Scientist: A tyrosine sits on a helix of the target, an acylphosphatase from Lactobacillales, with a lysine beside it and an arginine a turn away. A 94-residue helical minibinder meets this surface with its second and third helices.

The target sequence is: MRKKLVFHGKLSEGGVKYVAQRYAMQFHLTGVSSRGPEGTVVAEVQGNEDAIDQFKKKMAAGNQFFSVDKIDEETIPEIDEKMFRIG

The starting binder is: DELSEEEVYERLKEKLEKALEIVEKDDDDEIVKKVKRILEKMVQLFVRNEKQMNPRLKKIEMKLFKIGAVVENGKGKDLRKELKDLIEDILKLM

Colleague: That tyrosine is the target's Y18. All the structures and binding outcomes here are computed, and none is measured.

Scientist: Does L39W, in the binder's second helix, improve binding over the start?

Colleague: No, predicted binding declines sharply. L39 rests against the target's Y18, whereas with tryptophan no reliable pose emerges. The double ring may be too large for the space.

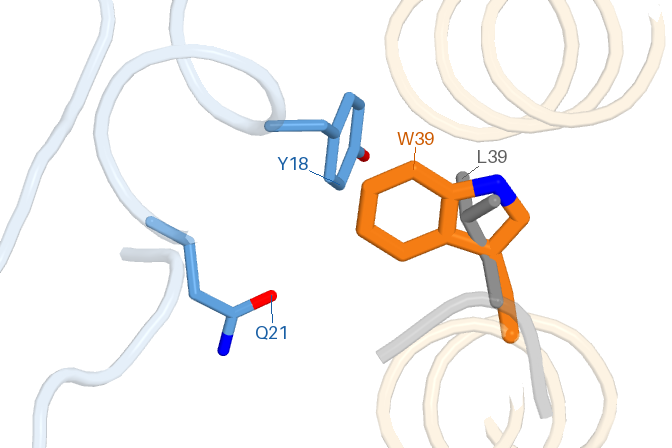
L39W near the target's Y18 and Q21, with the old side chain gray, the new one orange and target residues blue. Dashes in these pictures mark polar contacts in a single prediction; some don't hold up in repeat predictions, and the text doesn't count them.

Scientist: Is binding gained or reduced with its neighbor, E40D?

Colleague: Reduced, in the prediction. E40 lies against the target's Q21 and I86, and its backbone hydrogen-bonds to Q21. Aspartate only grazes Y18 and Q21. The charge is unchanged, so the shorter reach is the likely cause.

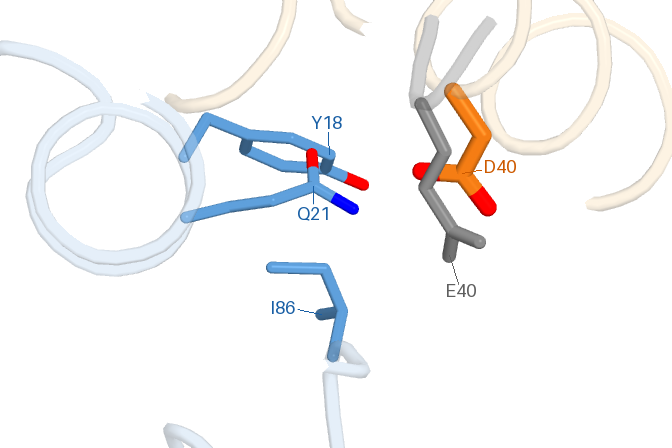
E40D with the target's Y18, Q21 and I86.

Scientist: True or false: L39Y strengthens binding.

Colleague: False; modelled binding gets far weaker. Again a credible pose is lacking. Both aromatic replacements suggest that leucine's place against the target's Y18 has little room for a ring.

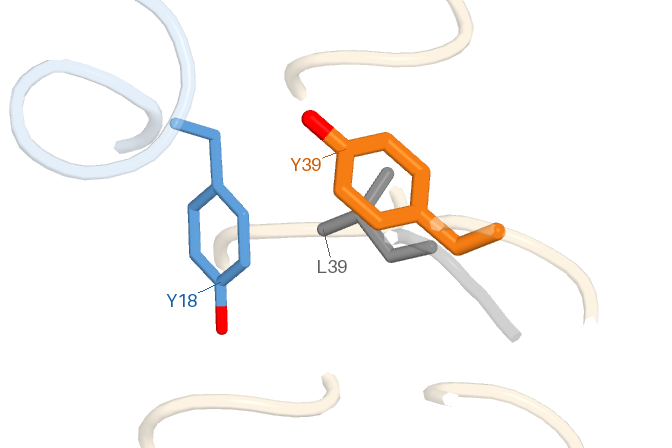
L39Y beside the target's Y18.

Scientist: Is K36Y, a turn earlier in that helix, likely to strengthen binding?

Colleague: No, it is expected to weaken it greatly. K36 touches the target's I86 and hydrogen-bonds to its backbone. Tyrosine leans on Y18 instead, and binder E40 loses its hydrogen bond to Q21. The rigid ring may unsettle this end of the interface.

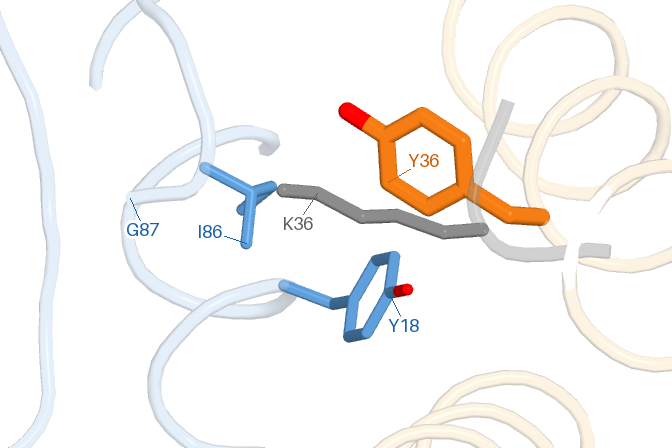
K36Y with the target's Y18, I86 and G87.

Scientist: Would you label E61K, in the third helix, a gain, a loss or neutral?

Colleague: A predicted loss. E61 forms a salt bridge with the target's R22, and lysine puts a positive charge beside that arginine. Repulsion probably outweighs the contacts gained elsewhere, from binder E40 to the backbone of I86 and from V43 to Y18.

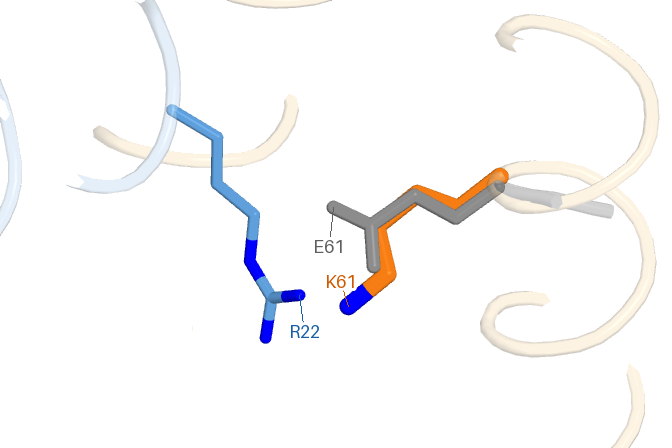
E61K beside the target's R22.

Scientist: Does M62S improve on the running best?

Colleague: No, computed binding is on a par. M62 lies along the target's loop at N63, Q64 and F65. Serine keeps only F65, which binder K63 now touches too. Binder E40 and V43 also lose contacts, so the interface seems to tolerate some rearrangement. We keep methionine.

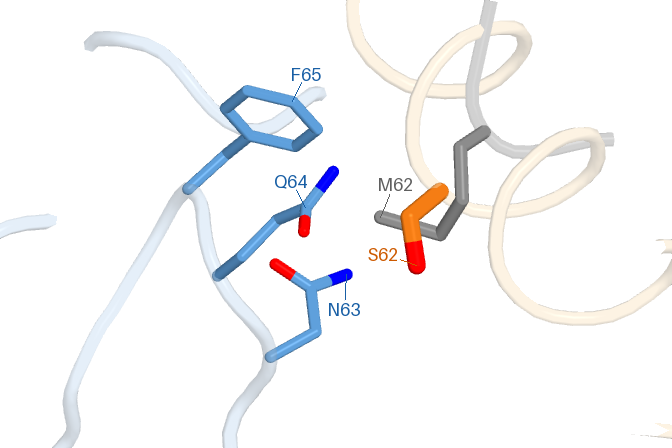
M62S with the target's N63, Q64 and F65.

Scientist: Is binding gained or reduced with F65V, at the binder's own F65?

Colleague: Heavily reduced, by prediction. The phenyl ring nestles among the target's Y18, V19 and R22, while valine reaches only G15. Binder E40 also loses its hydrogen bond to Q21. Valine is hydrophobic, but apparently too small to fill this space.

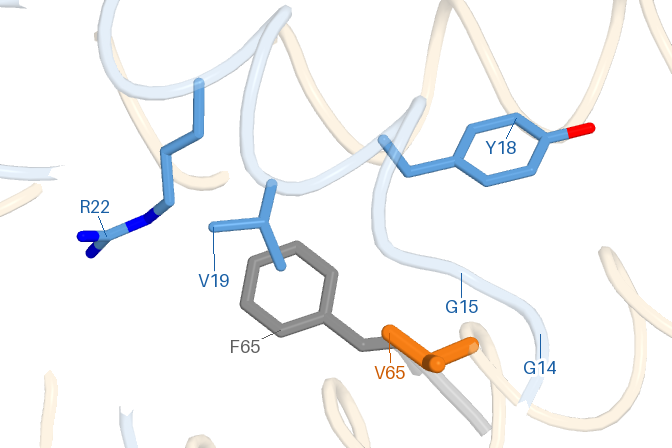
Binder F65V with the target's G15, Y18, V19 and R22.

Scientist: True or false: A69N strengthens binding.

Colleague: False; predicted binding gets weaker. A69 touches the target's loop at E13. Asparagine contacts E13 and G14 and hydrogen-bonds to their backbones, so the contacts don't explain the decline. Stripping water from an amide may cost more than those bonds return.

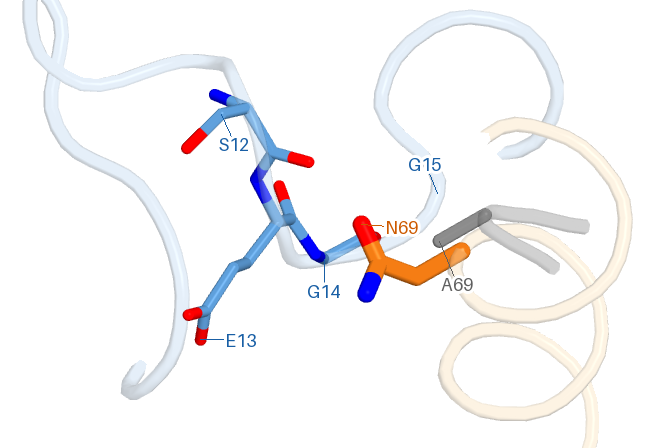
A69N against the target's loop from S12 to G15.

Scientist: Is E72L, toward the end of the third helix, likely to help?

Colleague: No, it is predicted to weaken binding. E72 makes salt bridges with the target's K17 and R35. Leucine touches K17, Y18 and I86 but cannot pair with a charge, which probably matters most. Binder E40 and V43 lose their hold on Q21 as well.

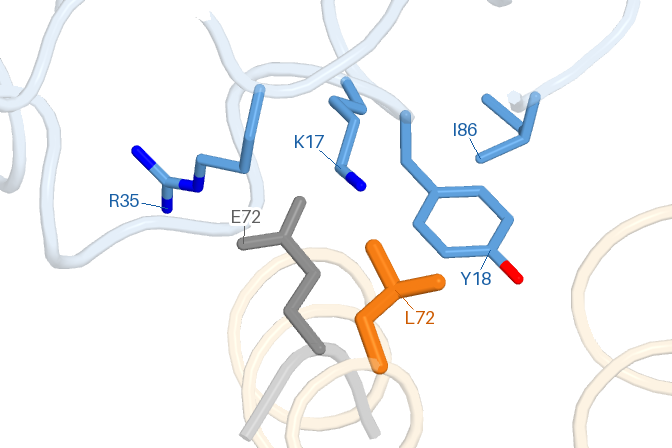
E72L with the target's K17, Y18, R35 and I86.

Scientist: Is K36Q a gain, a loss or neutral?

Colleague: A predicted gain, and it becomes the running best. Glutamine trades lysine's contact with the target's I86 for contact with Y18, including a hydrogen bond. Tyrosine here also touched Y18, so touching seems insufficient. A flexible, uncharged amide may suit the spot, especially with the target's positive K17 nearby.

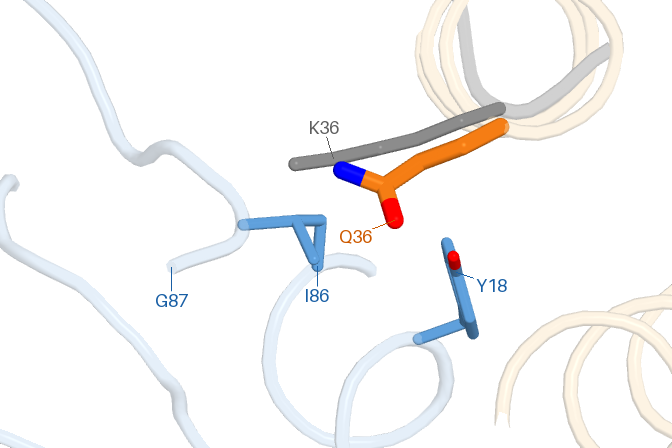
K36Q with the target's Y18, I86 and G87.

Scientist: With Q36 in place, does L39M improve binding?

Colleague: No, modelled binding is about level. Methionine meets the target's Y18 as leucine does. A pliable chain of similar size seems to fit where rings did not, and L39 stays.

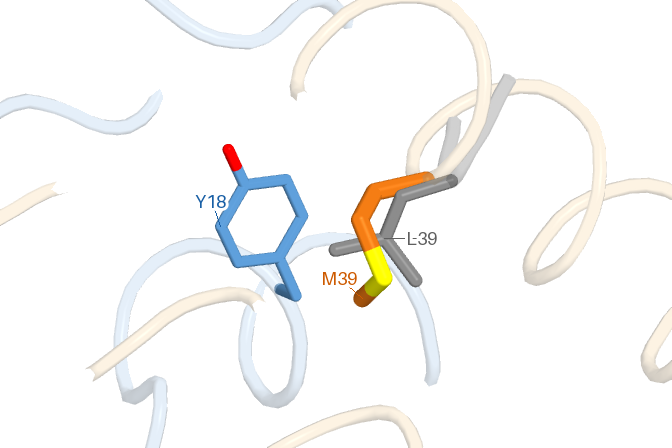
L39M beside the target's Y18.

Scientist: Is binding gained or reduced with E72L on this new background?

Colleague: Greatly reduced, in the prediction. Here E72 touches the target's K17 and forms a salt bridge with R35. Leucine contacts K17 and Y18, but the bridge is gone, and binder Q36 and E40 lose contacts too. Both backgrounds point to a need for negative charge.

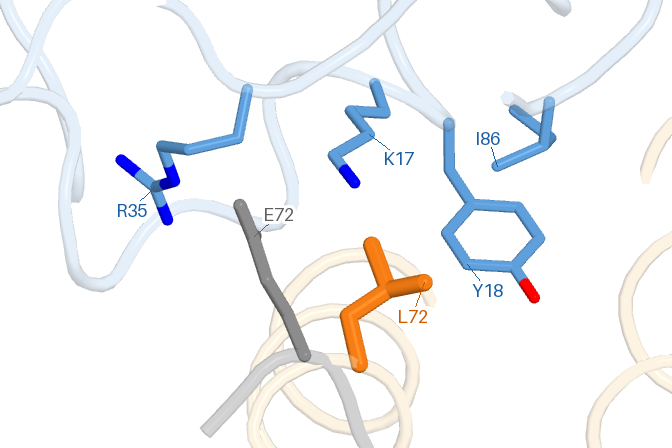
E72L in the Q36 binder, with the target's K17, Y18 and R35.

Scientist: True or false: K33R+Q36K+Q44M+V47A, all in the second helix, strengthens binding.

Colleague: False; computed binding gets weaker. Position 33 has no lasting target contact either way. Lysine at 36 gives up the hydrogen bond to the target's Y18, M44 touches M25 as Q44 did, and A47 keeps M25 but leaves R22. Undoing K36Q is a plausible cause, though this variant cannot separate the substitutions.

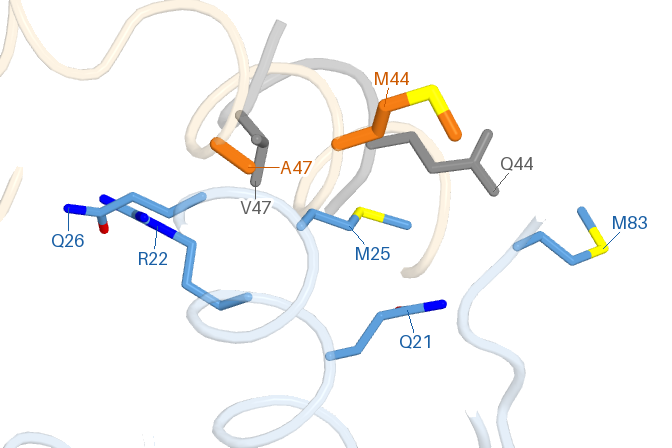
V47A+Q44M with the target's R22, M25 and Q26.

Scientist: Is E72D likely to strengthen binding?

Colleague: Yes, the prediction favors it, so the running best now carries K36Q+E72D. Aspartate still touches the target's K17 and R35, with the salt bridge moving from R35 to K17. Binder Q36 now hydrogen-bonds to K17, and E40 to the backbone of I86. Keeping the charge on a shorter chain may let the neighbors settle closer.

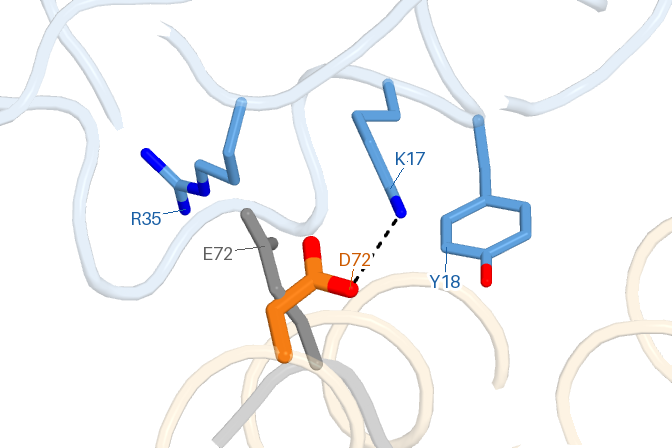
E72D with the target's K17, Y18 and R35.

Scientist: How would you label F65I in the binder?

Colleague: A predicted loss. Isoleucine keeps contact with the target's V19 and adds G15, but gives up Y18 and R22. Like valine, it seems unable to replace the broad face of the ring.

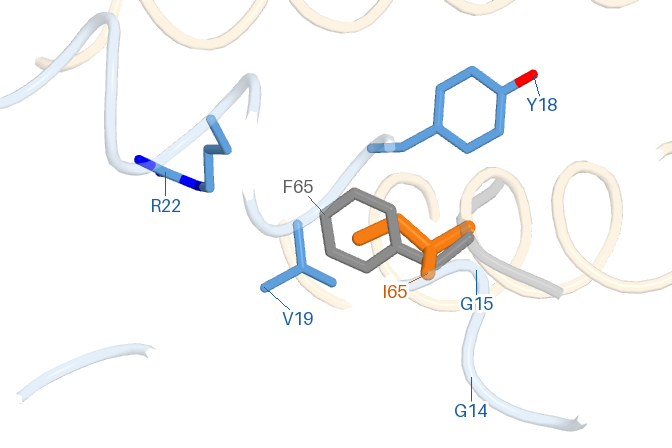
Binder F65I with the target's G15, Y18, V19 and R22.

Scientist: Does V47A by itself improve on the running best?

Colleague: No, expected binding is on a par. Valine touches the target's R22 and M25. Alanine keeps M25, while binder F46 picks up R22, perhaps compensating. V47 stays in the running best.

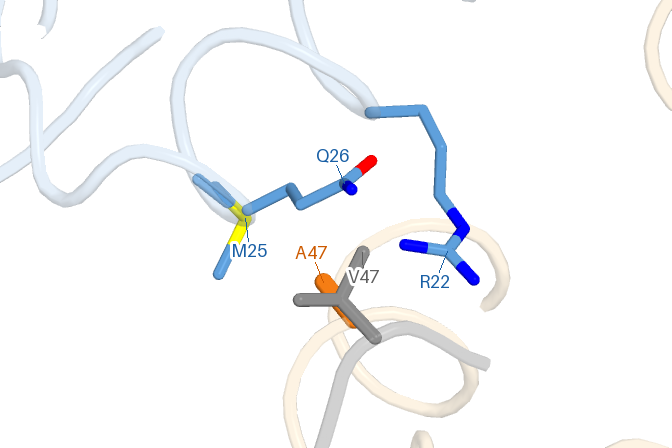
V47A with the target's R22, M25 and Q26.

Scientist: Is binding gained or reduced with E40F?

Colleague: Sharply reduced, as modelled. Phenylalanine meets the target's Q21 and M25, but the hydrogen bonds to Q21 and I86 disappear. Binder Q36 also loses K17 and I86, and V43 loses Q21. In this setting, the ring seems to displace more than it supplies.

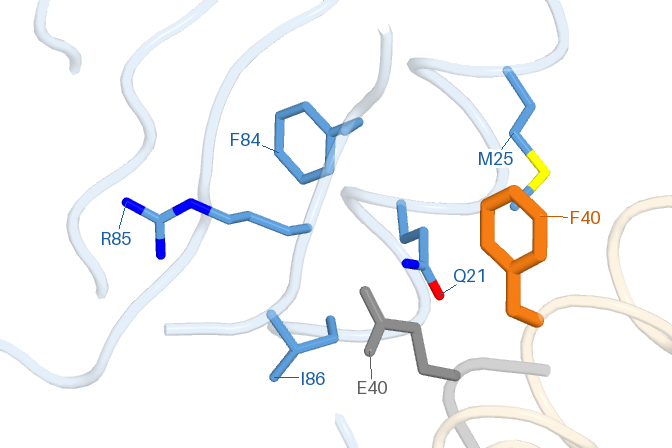
E40F with the target's Q21, M25, F84 and I86.

Scientist: True or false: Q36I+E40G+V43Q+A69Q strengthens binding.

Colleague: False; predicted binding gets weaker. I36 keeps the target's Y18 and I86 but cannot hydrogen-bond to K17, and G40 only brushes Q21 and M25. Q43 adds hydrogen bonds to Y18 and Q21, and Q69 to S12, G15 and R35. Those may not repay the losses at 36 and 40, but no single substitution can be blamed.

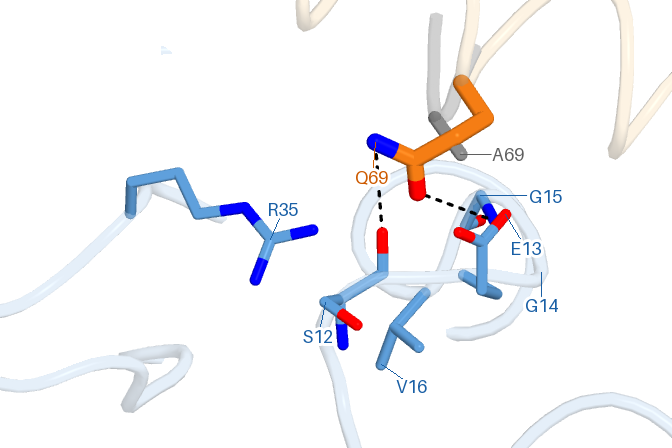
A69Q with the target's S12, E13, G15 and R35.

Scientist: Is V8I+E40F+V47A+E50A likely to strengthen binding?

Colleague: Yes, it is predicted to, and it becomes the running best. F40 now retains the backbone hydrogen bond to the target's Q21 and lies among Q21, M25, M83, F84 and I86. A47 touches R22 and M25, and A50 sits against Q26, which E50 only grazed. Position 8, in the first helix, stays clear of the target, and binder Q36 lets go of K17 and I86.

Alone, E40F was far worse and V47A neutral, so the gain appears to depend on the combination. Smaller residues at 47 and 50 may let the helix sit so that the ring fits, though a role for V8I cannot be excluded.

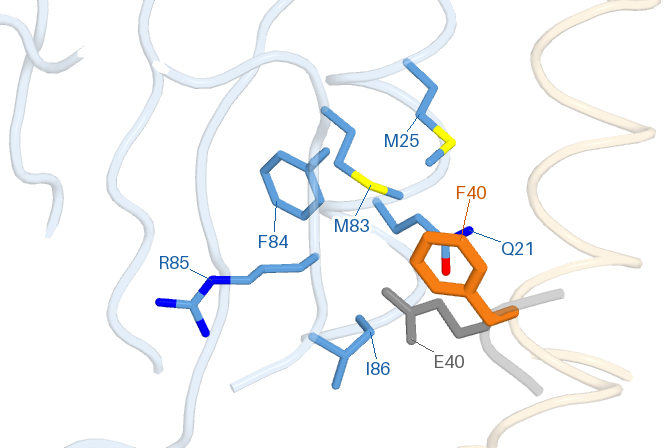
E40F with the target's Q21, M25, M83, F84 and I86.

Scientist: Which design is best overall?

Colleague: That last variant, carrying V8I+K36Q+E40F+V47A+E50A+E72D. It is predicted to bind far better than the start, and its interface is modelled with confidence.

Its sequence is: DELSEEEIYERLKEKLEKALEIVEKDDDDEIVKKVQRILFKMVQLFARNAKQMNPRLKKIEMKLFKIGAVVDNGKGKDLRKELKDLIEDILKLM

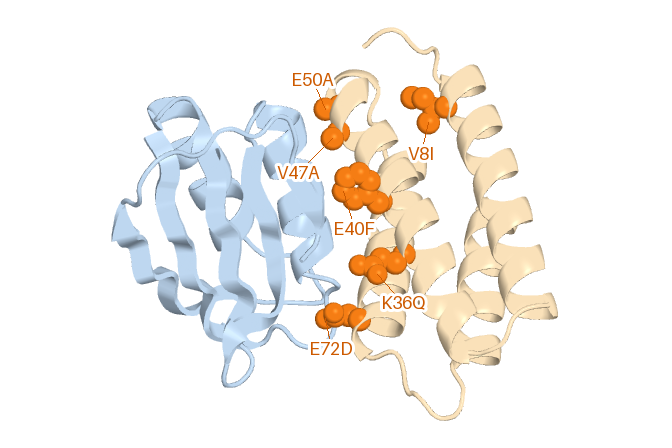
The final complex, with the target pale blue, the binder pale orange and side chains that differ from the start as orange spheres.

Scientist: What does this target want from a binder?

Colleague: The predictions favor close hydrophobic contact with the target's helix, flanked by acidic residues. Binder position 65 prefers phenylalanine against Y18, V19 and R22, and position 39 takes leucine or methionine against Y18. Glutamine at 36 offers Y18 a hydrogen bond. Glutamate at 61 pairs with R22, and aspartate at 72 pairs with both K17 and R35 in the final model. Phenylalanine at 40 can span from M25 to the target's strand at F84 and I86, but is favored only alongside A47, A50 and I8. Position 62 tolerates a smaller residue.

They disfavor aromatic rings at binder positions 36 and 39, valine or isoleucine at 65, lysine at 61, leucine at 72 and aspartate at 40. At 69, they prefer alanine to asparagine, despite the amide's extra hydrogen bonds.